A lysine at the end of a glycine-rich loop marks this site, offering a positive charge beside a row of backbone hydrogen-bond donors. It belongs to the bifunctional adenosylcobinamide kinase/adenosylcobinamide-phosphate guanylyltransferase from Agathobacter, the target of a 92-residue helical minibinder.

Target sequence: MSVTKQEKSKMTVLVIGGSGSGKSSFAEDILEKFPESRKYYIATMQIYDEEGKKKVERHRRIRKEKGFFTIESPTDVHKNCIKADIKKKDSAAILECISNLVANEMFKEDVIYDRDTVAEKVKSDLCEMISEFNDIVIVSNNVFDDGIDYDDTTTAYISAMGEINRFLAQNADEVHEVVAGIPIQIK

Starting binder: SIEEQAEELVEALAEARSEENNNQEEWDDLIKKFLEYGKGNEEMMREVVRQLEIQGVNTTDVLDSAARFVSKDGDKDSIDTFKFLIQLLNSD

Predicted starting complex, target first:
Amino acid sequence: MSVTKQEKSKMTVLVIGGSGSGKSSFAEDILEKFPESRKYYIATMQIYDEEGKKKVERHRRIRKEKGFFTIESPTDVHKNCIKADIKKKDSAAILECISNLVANEMFKEDVIYDRDTVAEKVKSDLCEMISEFNDIVIVSNNVFDDGIDYDDTTTAYISAMGEINRFLAQNADEVHEVVAGIPIQIK
Amino acid sequence: SIEEQAEELVEALAEARSEENNNQEEWDDLIKKFLEYGKGNEEMMREVVRQLEIQGVNTTDVLDSAARFVSKDGDKDSIDTFKFLIQLLNSD
């Protein structure tokens, strides 16, 4: 009797941490260890000025030298991934980061979208984006309840972040929290 | 210099939140000034954020105050500056 090893065809990893925690380095290490030959960096940051444009171009070149493809996606993460020639079986990704994505979706041009609209759109886009890759690691930030009453706009952002982080944690195969450079696996 | 301007702005923010001189009106005026100085100026934004961390000013408090301004009186440039602040505060 032969025992068939069923290879895991999909791994979704969530990495959460605070600013300066080392979450990005840890998540990039995970990306590099994924077996797929094609590695994608999904960047949700926006370019702020001409100096920032030069920094992004330099970082894009460094990533390309490491063999990474870059997808610039401040919003609409699934739509922008479709534009890439992604071969799922051979492709892994890192998304960096949920905090920027949520901000860009909520504070869009002259419009501030409500909490529910943003949470539902981002969850839907993420679900579809994740399906485009065999393995993916997603970077997000902690959402702390410090007991302070914030303005409605700040509360909406924090609430959307919390809902999206919970959704990702429920759907991820692994969840890691990085604190002061130390990763702790909590799922 | 940008470094001196950022340091002075954050020193004023820290003073406006000190136990002796907690002054919401001055805090709000300083937040507006921050958003104005930071428009289209990544170096200013990065230096202010660096100073907030060095001087121990609560960055969530700054973000919340900026959100209140943008929600009520913000134009496109102010919204863009606010989004960049979120980006900087969440980065590694």

All structures and binding changes here come from a model's assessment of each variant's interface, not from measurements.

The binder's tail sits against that lysine, K23, while its helix 5 runs past target residues Y48 and F107, with helices 3 and 4 making further contacts. Each step tests one mutation on the current lead, the best design so far.

What does D92E do at the binder's tip? D92 forms a salt bridge with target K23 and hydrogen bonds to the target backbone from G20 through S24. The mutation is predicted to weaken binding and is dropped. The model cannot place this variant reliably. Glutamate keeps the charge, so its extra length may be a poor fit for the loop.

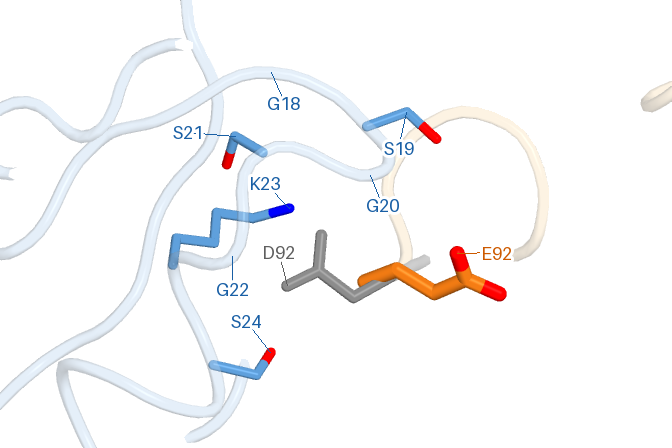
D92E beside target residues G18 through S24, with the old side chain gray, the new one orange and the target's residues blue. The close-ups each come from a single predicted structure, whose polar contacts are dashed; the description keeps to bonds found in a majority of the models.

How does N90S fare at the end of helix 5? N90 rests against target S99 and hydrogen bonds to N141. The predicted effect is neutral, and the lead keeps asparagine. Serine loses these side-chain contacts but retains backbone hydrogen bonds to target K23 and N141, and new contacts elsewhere may compensate.

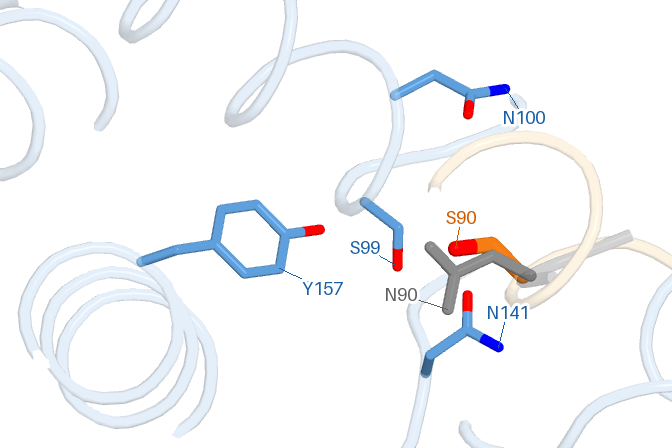
N90S with target S99, N100, N141 and Y157.

What about D92A? This removes the carboxylate that engages target K23 and the neighboring backbone. The calculation disfavors it, so aspartate stays. Again, no dependable bound arrangement emerges. Together with D92E, this suggests that the loop needs both the charge and the short reach of aspartate.

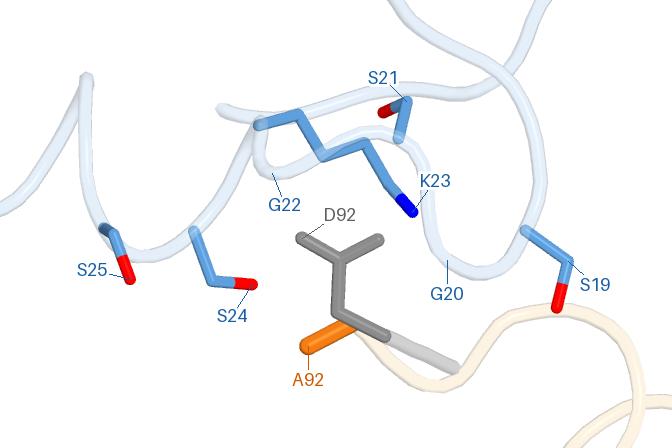
D92A beside target residues S19 through S25.

What follows from L89A in helix 5? L89 only grazes target S19. The predicted effect is negative, and leucine is retained. Alanine gains a backbone hydrogen bond to S19, while bonds to target Y48 and D49 disappear elsewhere. The cause is unclear, though leucine may help hold the binder's own helices in place.

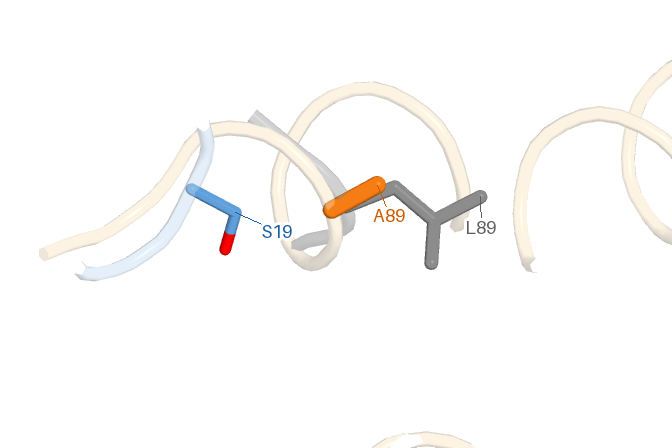
L89A next to target S19.

How does helix 3 respond to E42P? E42 forms a salt bridge with target K55 and hydrogen bonds with D49 and G52, but its charge lies close to that of D49. The calculation favors the mutation, and it enters the current lead. Proline rests on D49, the binder shifts, and binder R46 forms salt bridges with target D49 and E51. Removing an acid from this acidic neighborhood probably allows better charge pairing.

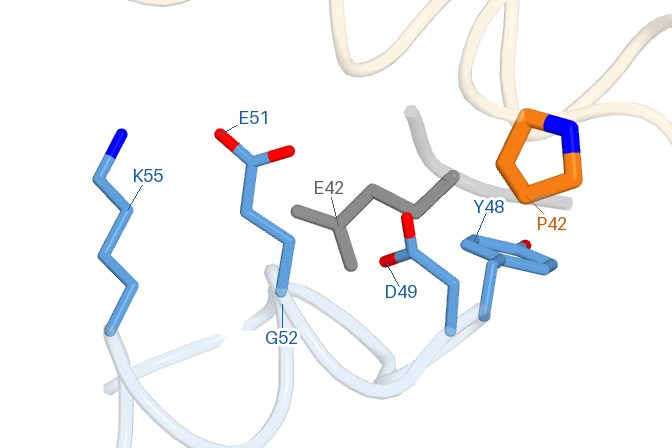
E42P with target Y48, D49, E51, G52 and K55.

What happens with F82S in helix 5? The ring of F82 lies against target F107. Binding is predicted to weaken, so the lead is unchanged. The binder docks differently, with serine hydrogen bonding to target D151 and touching T153. A small polar group apparently cannot replace the aromatic packing that helps position this helix.

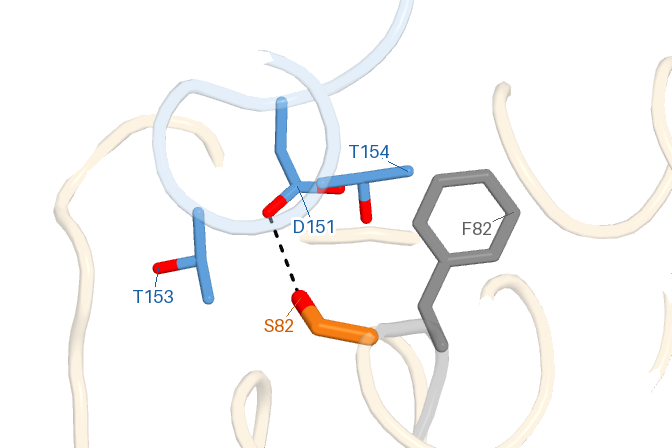
F82S near target D151, T153 and T154, with the old binder overlaid on the new pose.

What does T60I bring to helix 4? In the current lead, T60 has no consistent partner on the target. The mutation is disfavored by the calculation and set aside. Isoleucine reaches target Y150, and binder D64 gains contacts, but binder L89 and N90 lose hydrogen bonds to target S19 and S99. The gains along helix 4 may come at the expense of helix 5.

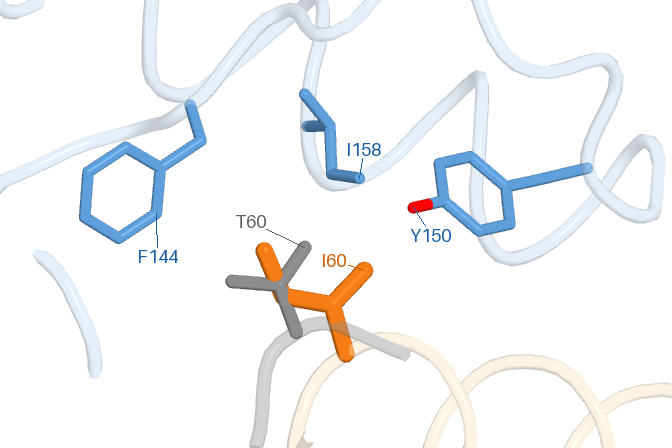
T60I with target F144, Y150 and I158.

How does exchanging rings through F84H play out? F84, in helix 5, leans on target Y48. The predicted effect is strongly negative, and phenylalanine stays. Histidine still meets Y48, so the contacts alone do not explain so large a penalty. Its smaller, more polar ring may be harder to bury against the tyrosine or within the binder.

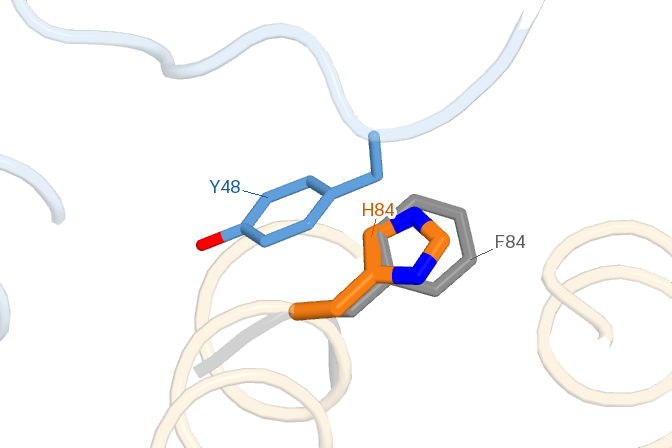
F84H beside target Y48.

What about Q87Y, a turn farther along? Q87 fits among target M45, Y48 and N100 and hydrogen bonds to the backbone of Q46. The mutation is predicted to weaken binding and is not kept. Tyrosine still touches M45 and Y48 but gives up N100 and the hydrogen bond, which suggests that a slender amide suits this spot better than a bulky ring.

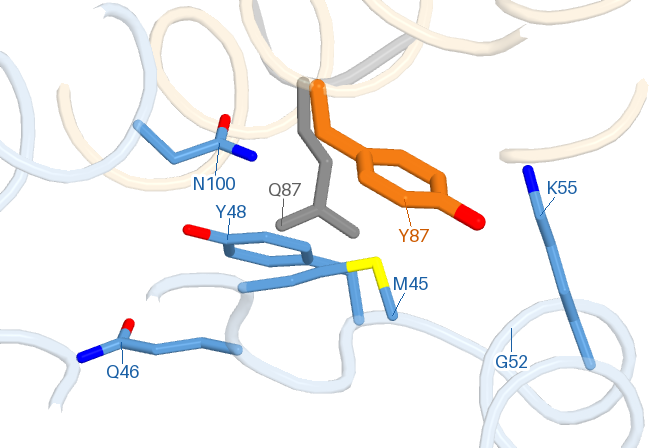
Q87Y among target residues including M45, Q46, Y48 and N100.

What is the effect of D64T in helix 4? D64 sits near another negative charge, target D151. Predicted binding is essentially unchanged, and the lead keeps aspartate. Threonine makes only glancing contact with target T154 and I158, so any relief from repulsion seems to bring little net benefit.

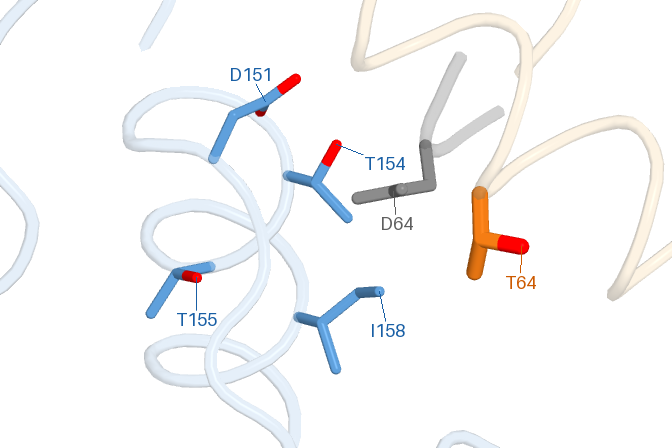
D64T with target D151, T154, T155 and I158.

How does R68A fare on the same helix? R68 forms a salt bridge with target D151. The predicted effect is positive, and the mutation joins E42P in the current lead. Alanine just brushes target T155, while binder D64 gains packing and hydrogen bonds with that threonine. Removing the long arginine may let helix 4 settle more comfortably, outweighing the lost salt bridge.

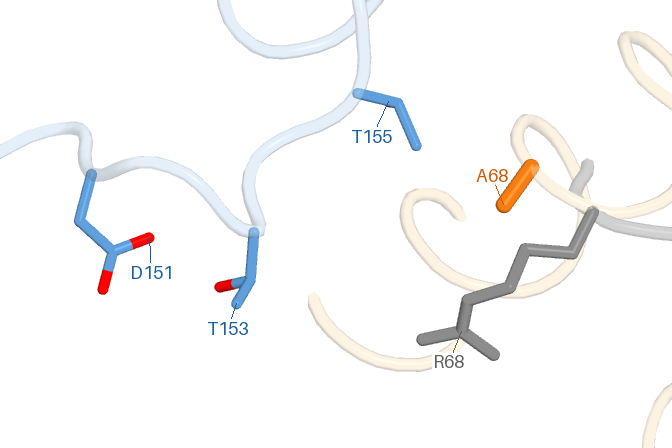
R68A near target D151, T153 and T155.

What does the charge reversal E53K do in helix 3? E53 hydrogen bonds to S19 in the target's glycine-rich loop. The calculation strongly disfavors it, so glutamate remains. Lysine hardly engages S19, and binder D64 trades target T155 for other partners. A likely reason is that the charged amine cannot accept a hydrogen bond as glutamate does, and may be unwelcome beside a loop suited to anions.

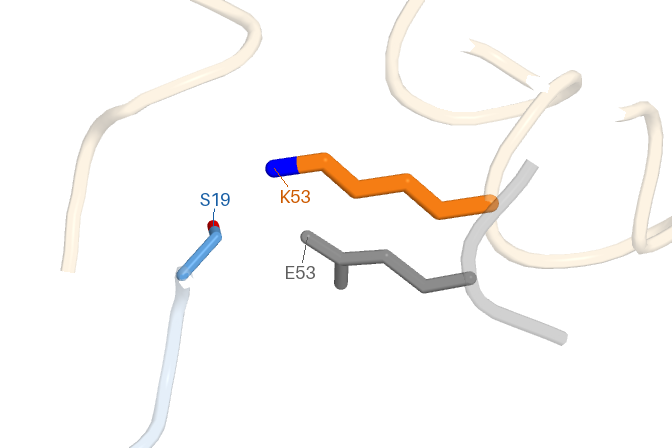
E53K next to target S19.

And what of D80K in helix 5? D80 makes only faint contact with target Y48. Binding is predicted to weaken sharply, and the mutation is discarded. Lysine lies against Y48, while binder D64 again leaves target T155. These contacts offer no clear explanation, although the added positive charge could disturb the binder near its own K76 and K83.

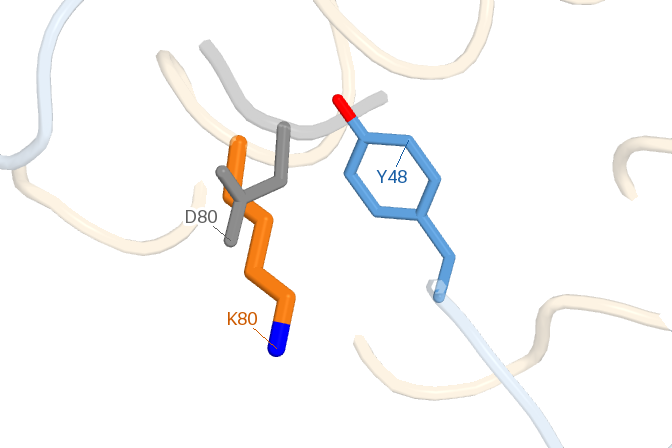
D80K beside target Y48.

What changes with K83R, also in helix 5? K83 stretches across target A103, N104 and F107 and hydrogen bonds to the F107 backbone. The calculation has no real preference, and the lead keeps lysine. Arginine preserves those contacts and adds a hydrogen bond to target Y48 as the binder shifts. Either long, basic side chain appears able to fill this role.

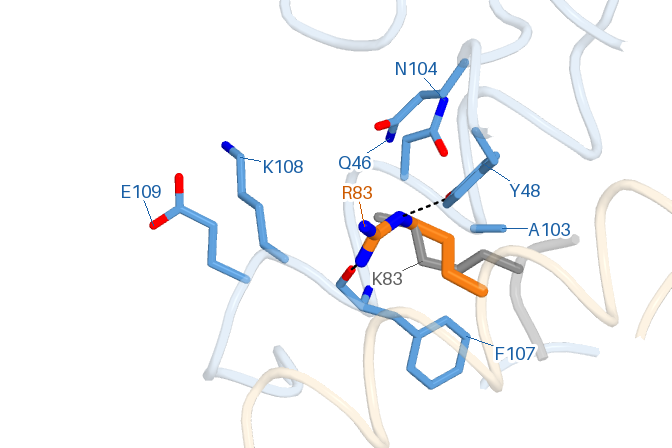
K83R among target residues including Y48, A103, N104 and F107.

How does I86V affect the same helix? I86 nestles against target S99, A103 and Y157. The mutation is predicted to strengthen binding and is carried forward. Valine keeps the same partners, and binder K83 loses its contact with target N104, so the contacts do not account for the gain. The smaller side chain may simply fit with less crowding.

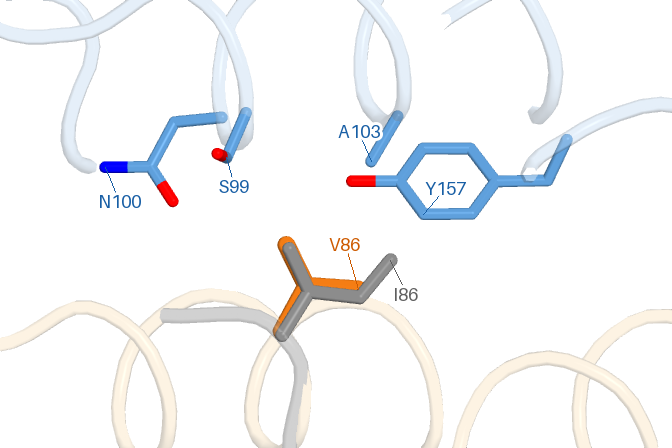
I86V with target S99, N100, A103 and Y157.

The best design overall combines E42P, R68A and I86V, and the calculation favors it over the start by a wide margin.

Final binder: SIEEQAEELVEALAEARSEENNNQEEWDDLIKKFLEYGKGNPEMMREVVRQLEIQGVNTTDVLDSAAAFVSKDGDKDSIDTFKFLVQLLNSD

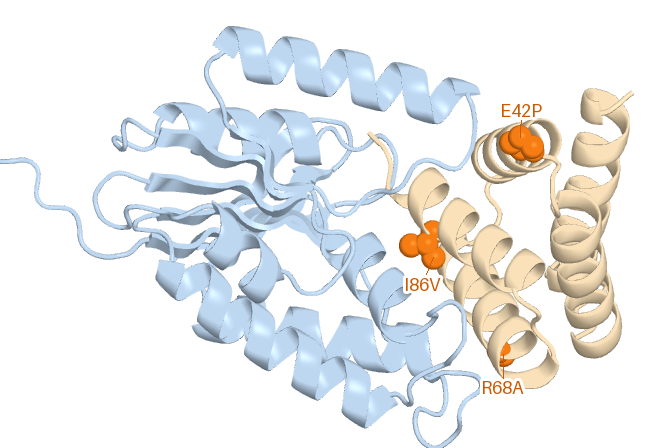
The final complex, with the target pale blue, the binder pale orange and the side chains changed by E42P, R68A and I86V as orange spheres.

For this target, the predictions favor a binder that brings acids to the glycine-rich loop: a short aspartate at position 92 for target K23 and the surrounding backbone, and a glutamate at 53 for target S19. Along helix 5, they favor phenylalanines at 82 and 84 against target F107 and Y48, a compact valine at 86, and a glutamine at 87 that reaches the target's Q46 backbone. Position 83 accepts lysine or arginine, and position 90 asparagine or serine. On the flanking helices, proline is preferred at 42 beside target D49, and alanine at 68.

The same predictions argue against lengthening or removing the terminal acidic side chain, putting polar residues at 82 or 84, adding bulk at 60 or 87, and placing lysine at 53 or 80. They also favor keeping binder L89 and D80, a reminder that a residue can matter even when it scarcely meets the target.